The starting design is a 66-residue minibinder of three strands and a helix, set against an alpha/beta hydrolase from Enterobacterales, of which the target sequence may be a single domain. All structures and binding changes described here are computed predictions, not experimental observations.

Target: MIDFDRYVEQAKSYGEWPGGHVEMSSGRVEGLSYRLYRQTAASADVMVVYHGGGVNSAAGYDVLARQLAAEPTLAVCLVDIRGHGDSTGERGTVERPERIWRDVDVILAEMRLRFPLARRHLLGHSSGAGMLLNYLTRYPCEQQADSLILLAPELGPFSGIARDLA

Starting design: MRRRSRYRVRVHPVRIDGREYDVIILEPEDDDGAIIIIIPVPPPYHLDERMFRLLKPLWRPLRRRR

Backbone model:
Amino acid sequence: MIDFDRYVEQAKSYGEWPGGHVEMSSGRVEGLSYRLYRQTAASADVMVVYHGGGVNSAAGYDVLARQLAAEPTLAVCLVDIRGHGDSTGERGTVERPERIWRDVDVILAEMRLRFPLARRHLLGHSSGAGMLLNYLTRYPCEQQADSLILLAPELGPFSGIARDLA
Amino acid sequence: MRRRSRYRVRVHPVRIDGREYDVIILEPEDDDGAIIIIIPVPPPYHLDERMFRLLKPLWRPLRRRR
């Protein structure tokens, strides 16, 4: 169980976490490009990160990935979503959103191959978070992530996200 | 993530440096994973360093199986 009061106090002070030597490498699988940020070759956890819309957010995700990988046992996999950098709602929803959802299974399987002992986690920001919710609720997932993190999910004015996840 | 797990839901409003967030945590009753949702109140939804500061300590508890 998470001690939430302790978590809040820690969050207020965590800006001082030392960075360490984070290495970045690139990879590809089934037409998907990803960047892997880590301090060691063997990590206890790998976090797959899906961006939101807009070109300007790419630079912020590199910063986020490096900050997260400052945790020595965490590898971070920043994924370029197939096609247009959009996770949902525009061209993809007209044709085959199932391909975008299948791509999540593909990346999770790739991370299982690269980190066979690691727990695998999914993180999505904004429209990337919405895409992950659709993947988990509408697609017959072949892979099973251990945790889900949604940063500022694109849900509109109604905040029933906990009900959608139940 | 388990498709049919029951979750305990916790909702915590948090203020960091004058910025408000709702942090929602869904913990499965019979598993080690969690679902963590951080929502700025109100928008905008851009990434900011406060979200990262909220996320870092939550990550450590999720690693209790080493």
């Amino acid at each position: 169980m998470i001690d939430f009061d302790r978590y809040v106090e820690q969050a207020k002070s965590y800006g001082e976490w030392p960075g360490g030597h984070v290495e970045m490498s690139s990879g590809r699988v089934e037409g998907l490009s990803y960047r892997l940020y880590r301090q060691t070759a063997a990590s206890a956890d790998v976090m797959v990160v899906y961006h939101g819309g807009g070109v300007n957010s790419a630079a912020g995700y590199d910063v986020l990935a490096r900050q997260l990988a400052a945790e020595p046992t965490l590898a971070v996999c920043l994924v370029d979503i197939r096609g247009h950098g959009d996770s949902t709602g525009e061209r993809g929803t007209v044709e085959r959103p199932e391909r975008i959802w299948r791509d999540v299974d593909v990346i999770l399987a790739e991370m299982r191959l690269r980190f066979p002992l690691a727990r695998r986690h999914l993180l999505g920001h904004s429209s990337g978070a919405g895409m992950l919710l659709n993947y988990l609720t509408r697609y017959p997932c072949e892979q099973q992530a251990d945790s889900l993190i949604l940063l500022a999910p694109e849900l509109g004015p109604f905040s029933g996200i906990a009900r959608d996840l139940a | 993530m388990r498709r049919r797990s029951r979750y305990r839901v916790r909702v915590h409003p948090v203020r960091i440096d004058g910025r408000e967030y709702d942090v929602i945590i869904l913990e499965p009753e019979d598993d080690d994973g969690a679902i963590i949702i951080i929502i700025p109140v109100p928008p905008p939804y851009h990434l900011d360093e406060r979200m990262f500061r909220l996320l870092k300590p939550l990550w450590r508890p999720l690693r209790r199986r080493r």

The binder's third strand runs alongside a target strand, its Ile36 and Ile38 forming backbone hydrogen bonds along target Leu148 to Ala152. In the following loop, binder Tyr45 and Leu47 meet target His125. The binder's helix then lays Phe52 against target Leu64 and Gln67, and Trp59 against target Met47, Leu74 and His121. Each design derives from the best so far, called the parent sequence, and all replacements are in the binder.

## Design 1: R19E, I39Q, Y45F, P57L

Binder Ile39 rests on target Pro153, Tyr45 meets target His125 and Ala152, and Pro57 lies against target Tyr7, Gln10, Ala11 and Tyr14. Arg19 has no lasting contact. This variant is predicted to bind less tightly than the parent sequence. The binder shifts, and although Gln39 and Phe45 both engage the target, Leu57 retains none of the proline's packing, a loss that may contribute.

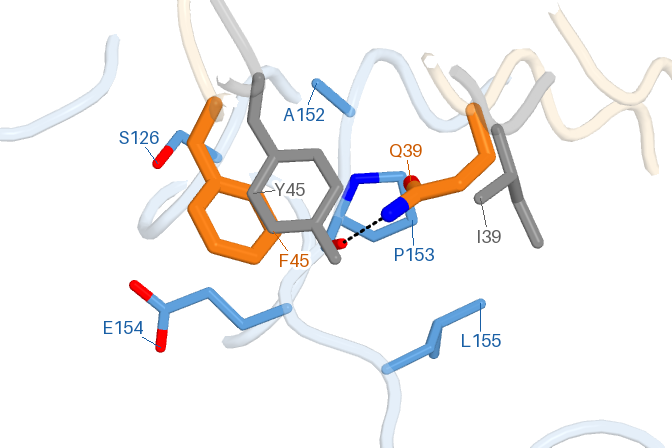
Y45F and I39Q near target Ala152, Pro153 and Glu154, with old side chains gray, new ones orange and target residues blue. Throughout, dashed lines are the polar contacts of just the one model drawn; the text follows the consensus of the predictions, so the two can differ.

## Design 2: A34M, P40V

Binder Ala34 shares a backbone hydrogen bond with target Leu148, and Pro40 touches target Ala152. With these replacements, the binder ends up binding better in the model, and both are carried forward.

Met34 spreads across target Leu136 and Ala145 to Leu148, while Val40 has no stable partner. The strand pairing slips by one residue, so that binder Ile35, Ile37 and Ile39 now supply the backbone bonds. The long, flexible methionine plausibly covers surface that alanine cannot reach, though removing the proline may also help the strand settle.

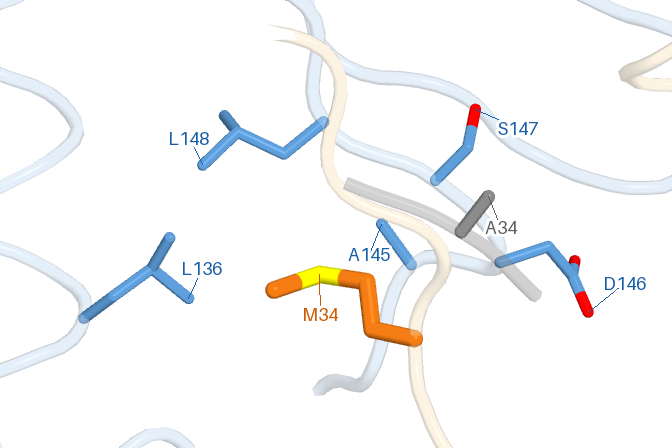
A34M beside target Leu136 and Ala145 to Leu148, with the old binder laid onto the new pose.

## Design 3: M34A, I37V, H46P, L62I

Binder Met34 occupies its new patch, Ile37 pairs with target Leu148 and Leu150, His46 grazes target His125, and Leu62 touches target Ile149. Predicted affinity for this variant goes down. Val37 keeps the pairing, Pro46 remains marginal and Ile62 turns to target Ile2. Ala34 only brushes the patch, making lost methionine packing the likeliest cause.

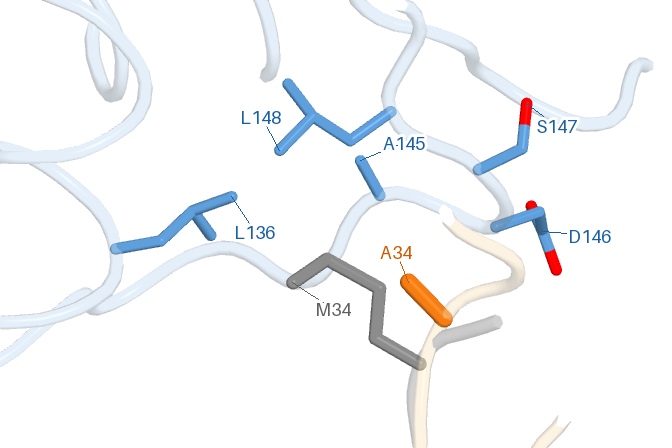
M34A with target Leu136 and Ala145 to Leu148.

## Design 4: G33D, F52W, K56P, R64Y

Binder Phe52 lies on target Val63, Leu64 and Gln67, and Lys56 hydrogen-bonds to that glutamine. Gly33 and Arg64 skim target Asp146 and Arg119, respectively. Next to the parent sequence, the variant is expected to bind worse. Trp52 keeps only target Leu64, and Pro56 trades the hydrogen bond for contact with target Tyr14 and Leu68. The larger ring may fit poorly, and proline, lacking an amide hydrogen, may strain the helix.

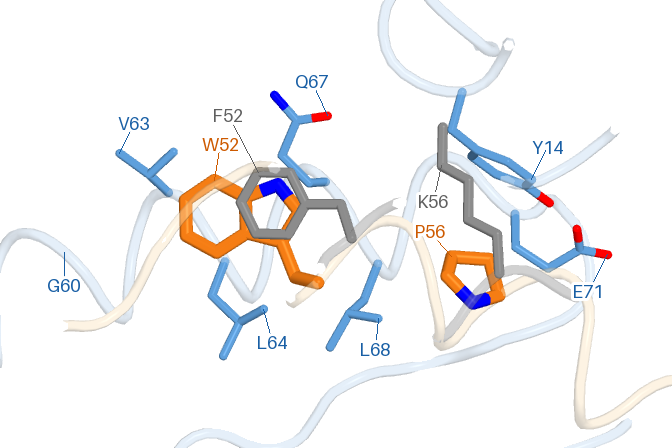
F52W and K56P among target Tyr14, Val63, Leu64, Gln67 and Leu68.

## Design 5: I39G, L47D, E49D, R64E

Binder Ile39 pairs with the target strand and covers its Leu151, while Leu47 nestles among target Gly60, Tyr61, Leu64 and His125. Glu49 and Arg64 make only glancing contacts. The variant is predicted to bind far less tightly than the parent sequence, and no reliable pose emerges. Glycine tends to loosen a strand, and aspartate is costly to bury, so either could undermine these largely nonpolar contacts.

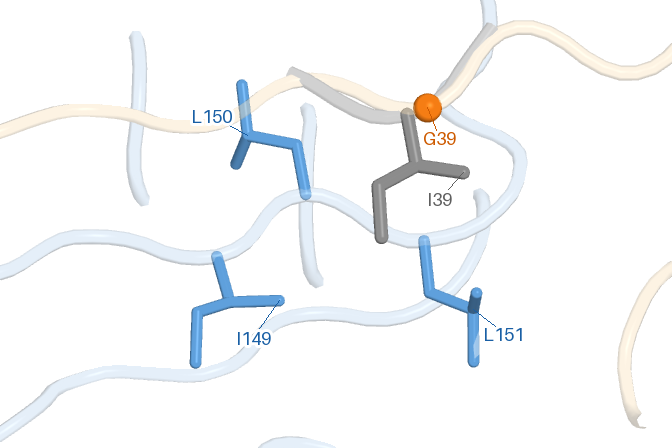
I39G opposite target Ile149, Leu150 and Leu151.

## Design 6: M34D, I36F, Y45L, R64E

Binder Met34 and Ile36 both touch target Leu148. Tyr45 bonds through its backbone to target His125 and rests on target Ala152 and Glu154, while Arg64 is peripheral. As for these replacements, the binder ends up with much worse predicted binding and cannot be placed with confidence. Aspartate at 34 might be repelled by target Asp146, but its effect cannot be separated from the others.

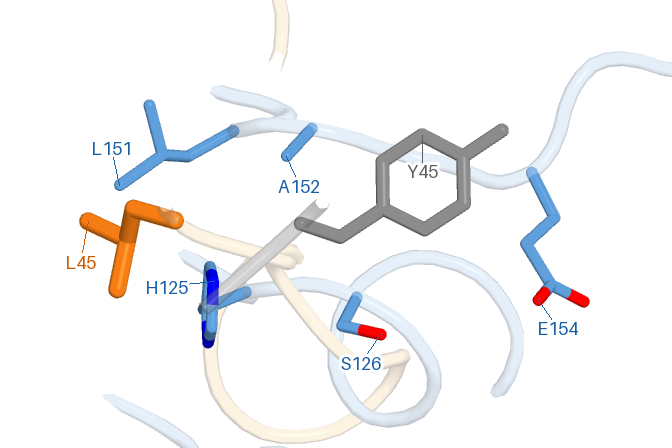
Y45L near target His125, Ala152 and Glu154, with the variant laid onto the earlier pose.

## Design 7: R53E, K56R

Binder Arg53 has no persistent partner, whereas Lys56 hydrogen-bonds to target Gln67. Predicted affinity for the variant falls sharply. The binder adopts a different pose, in which neither new residue holds the target. The charge reversal at 53 is chemically the more drastic replacement, but the local contacts do not explain so large an effect.

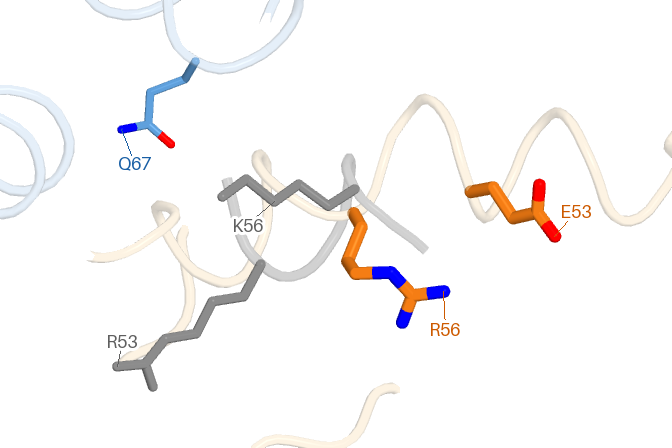
K56R and R53E, shown with target Gln67.

## Design 8: K56R, P61A

Binder Lys56, on target Gln67, is again replaced, now together with Pro61, a helix residue without steady target contact. Next to the parent sequence, this variant is predicted to bind better, and both replacements are kept.

Arg56 lies against target Trp17 and Gln67 and forms a salt bridge with target Glu71, as binder Arg60 now does too. Arginine's reach and broad charged group probably suit this acidic site, while alanine may regularize the helix. The result also suggests that arginine at 56 was not the sole trouble in design 7.

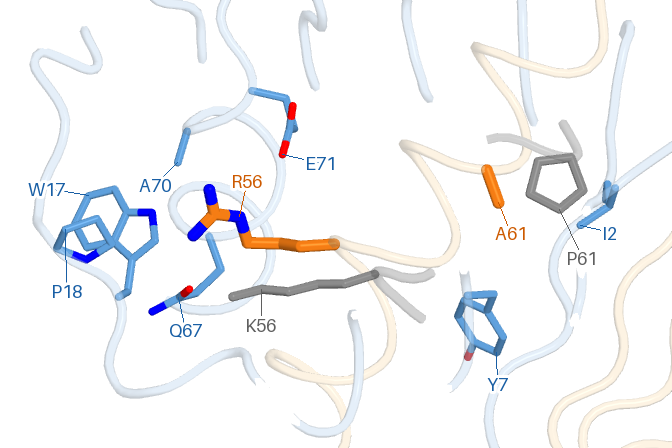
K56R and P61A with target Ile2, Tyr7, Trp17, Gln67 and Glu71.

## Design 9: M34E, L54I

Binder Met34 covers the patch between target Leu136 and Leu148, and Leu54 lightly touches target Tyr7 and Ala11. The variant is computed to bind far less tightly than the parent sequence. It docks differently, with Glu34 bonding to the backbone of target Met1 and Ile54 meeting target Glu71 and Leu74. A carboxylate seems a poor substitute for methionine's nonpolar chain, despite their similar lengths.

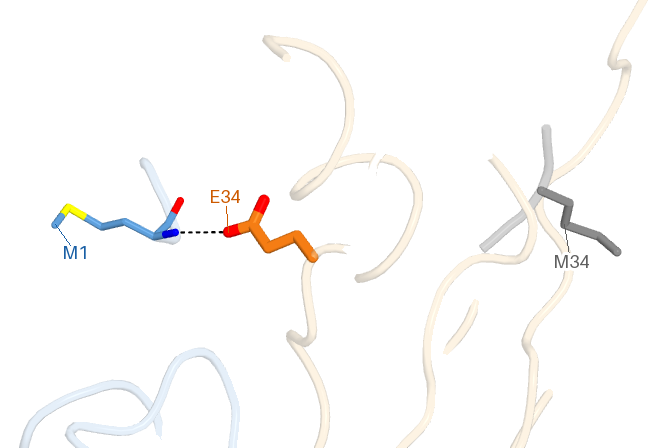
M34E near target Met1, with the old binder laid onto the new pose.

## Design 10: R2W, R10F, H12L, R64Y

Binder Arg10 hydrogen-bonds to the backbone of target Ile2, His12 touches target Phe4, and Arg64 now lies close to the like-charged target Arg6. Arg2 has no regular partner. With this set, the binder ends up binding much worse in the model, without a dependable pose. Losing the hold on the target's amino terminus may outweigh any relief of charge repulsion.

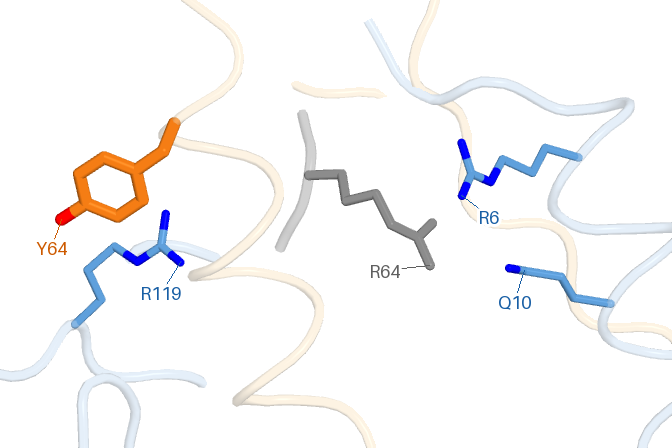
R64Y near target Arg6, Gln10 and Arg119, with the variant laid onto the earlier pose.

## Design 11: M34A, R56K

These replacements restore starting residues, removing binder Met34 from its patch and Arg56 from target Trp17, Gln67 and Glu71. Predicted affinity drops steeply, and the placement becomes uncertain. Because binder Val40 and Ala61 remain, those residues appear unable to sustain the earlier gains alone. Met34, Arg56 or both probably matter.

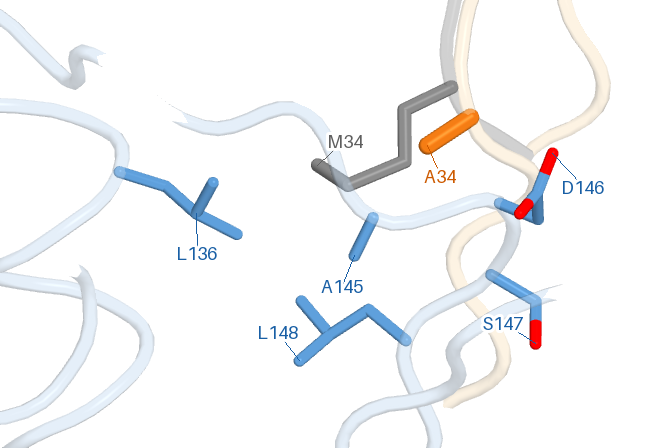
M34A against target Leu136 and Ala145 to Leu148.

## Design 12: I25D, L47Y

Binder Ile25 contacts target Ile2 and Phe4, and Leu47 contacts target Tyr61 and His125. Next to the parent sequence, the variant has weaker predicted binding. Asp25 keeps the same neighbors but offers them a charge. Tyr47 merely grazes target Gly60, and binder Tyr45 loses its contacts, suggesting that the larger ring dislodges the loop.

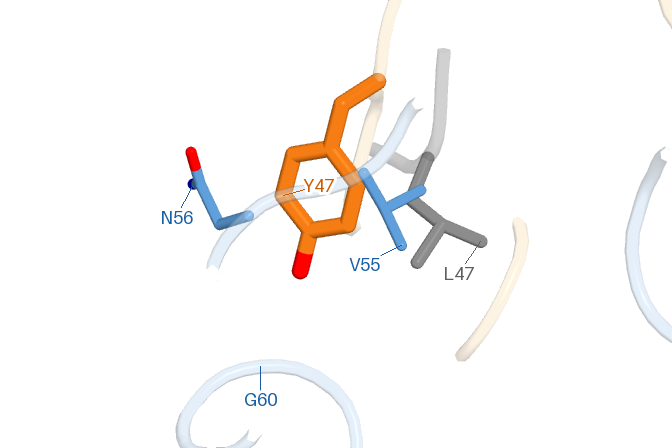
L47Y near target Val55, Asn56 and Gly60, with the old binder laid onto the new pose.

## Design 13: R10F, E27W, M34Q, I37W

Binder Arg10 and Glu27 bond to the backbone of target Ile2, Met34 fills its patch, and Ile37 pairs with target Leu148 and Leu150. The variant is predicted to bind far less tightly than the parent sequence. Without a trustworthy pose the cause is unclear, although bulky rings could crowd the paired strands and glutamine makes position 34 more polar.

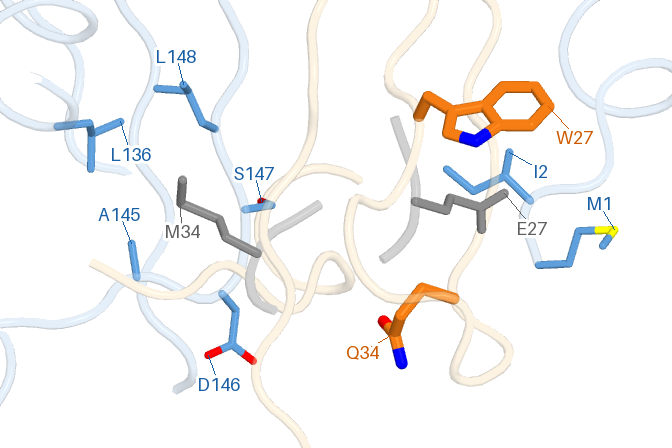
M34Q and E27W with target Met1, Ile2, Leu136 and Leu148, the variant laid onto the earlier pose.

## Design 14: R3V, I37V, P57R, L62I

Binder Ile37 pairs with the target strand, Pro57 touches target Tyr7, Gln10 and Ala11, and Leu62 now touches target Ile2. Arg3 has no lasting contact. As for this combination, the binder ends up with better predicted binding, and all four replacements pass into the parent sequence.

Val37 preserves the backbone bonds and Ile62 meets target Ile149, while Val3 and Arg57 find no steady partner. These contacts do not readily explain the gain. Valine favors strands and arginine suits a helix better than proline, so the benefit may lie in the binder's own fold.

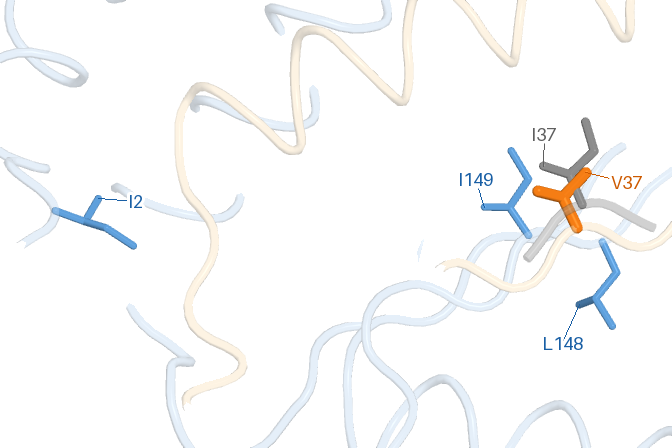
I37V beside target Ile2, Leu148 and Ile149.

## Design 15: L26E, L47F, M51F, L55N

Binder Leu26, Met51 and Leu55 touch target Leu165, Leu151 and Leu123, respectively, and Leu47 sits among target Gly60, Tyr61, Leu64 and His125. Predicted affinity goes down a long way. In a shifted pose, Phe51 keeps its partner, but Phe47 meets only target Tyr7 and His125, and binder Tyr45 again loses its hydrogen bond. A ring at 47 may unsettle the loop, and polar Asn55 is probably ill suited beside target Leu64 and Leu151.

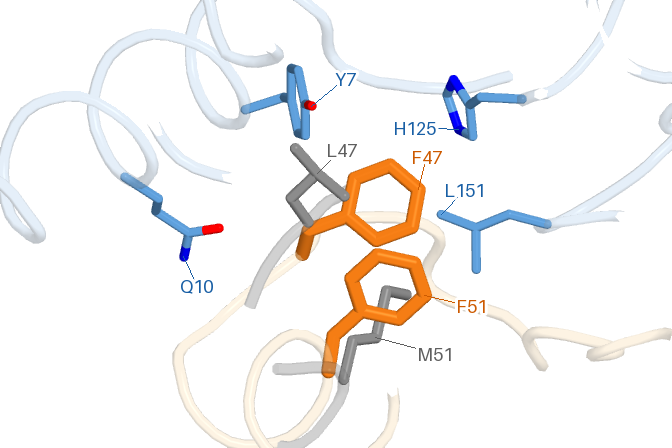
L47F and M51F near target Tyr7, His125 and Leu151, with the old binder laid onto the new pose.

## Design 16: V9A, E49K

Binder Val9 just reaches target Ala162, and Glu49 has no stable contact. Next to the parent sequence, the variant is predicted to bind about equally well, and it is not retained. Ala9 touches target Leu165 and Lys49 touches target Tyr7, but these contacts apparently bring little net benefit.

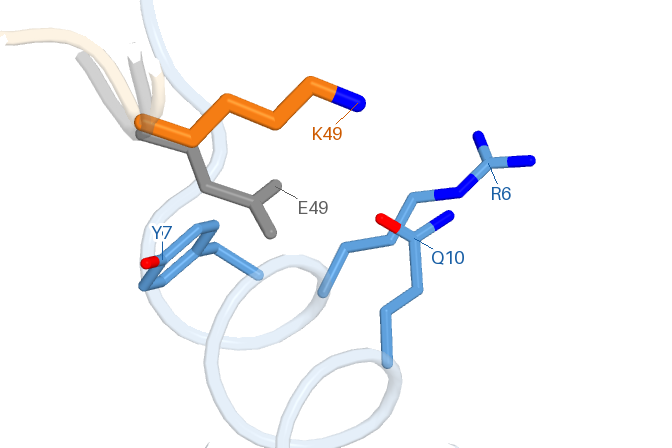
E49K near target Arg6, Tyr7 and Gln10.

## Design 17: Y45W, I62M

Binder Tyr45 engages target His125, Ala152 and Glu154, and Ile62 rests on target Ile149. The variant is expected to bind about as tightly as the parent sequence, which stays unchanged. The pose shifts and Met62 makes only light contact, but Trp45 keeps target His125 and Ala152. The hydrogen bond comes from the binder's backbone, which may explain why another ring is tolerated.

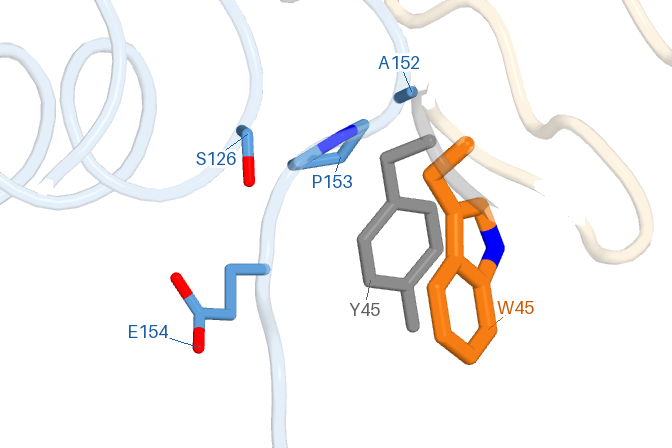
Y45W beside target Ser126, Ala152, Pro153 and Glu154.

## What the target wants

The best overall is design 14, which carries R3V, A34M, I37V, P40V, K56R, P57R, P61A and L62I. It is predicted to bind far better than the starting design, through a confidently modelled interface.

Final design: MRVRSRYRVRVHPVRIDGREYDVIILEPEDDDGMIIVIIVVPPPYHLDERMFRLLRRLWRAIRRRR

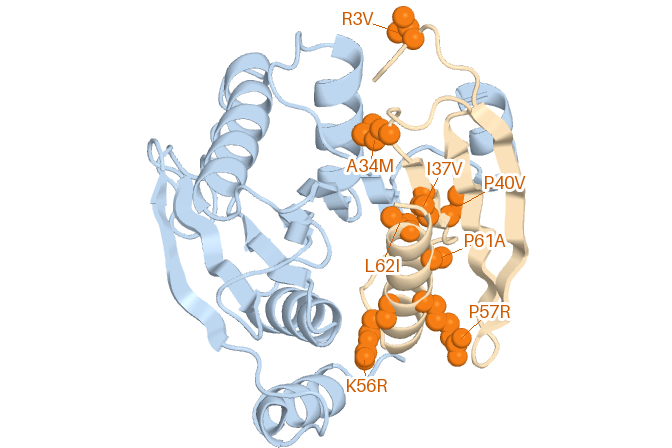
The final complex, with the target pale blue, the binder pale orange and side chains that differ from the start as orange spheres.

The predictions favor a binder strand of nonpolar, beta-branched residues, with positions 35, 37 and 39 pairing along the target backbone from Asp146 to Ala152. Just before it, they favor methionine at 34, reaching target Leu136 and Leu148. The following loop does best with leucine at 47 and accepts tyrosine or tryptophan at 45, both positions lying beside target His125.

On the binder's helix, the favored face is hydrophobic at 51, 52, 55, 59 and 62, covering target residues such as Leu64, Leu74, Leu123, Ile149 and Leu151. Arginines border it, with 56 and 60 facing target Glu71 and 63 facing target Asp45.

The predictions disfavor small, polar or acidic residues at binder position 34, rings or aspartate at 47, glycine or bulky aromatics in the pairing strand, and proline at 56. Since every design combines replacements, these preferences for single positions remain inferences, best supported where they recur, at 34 and 47.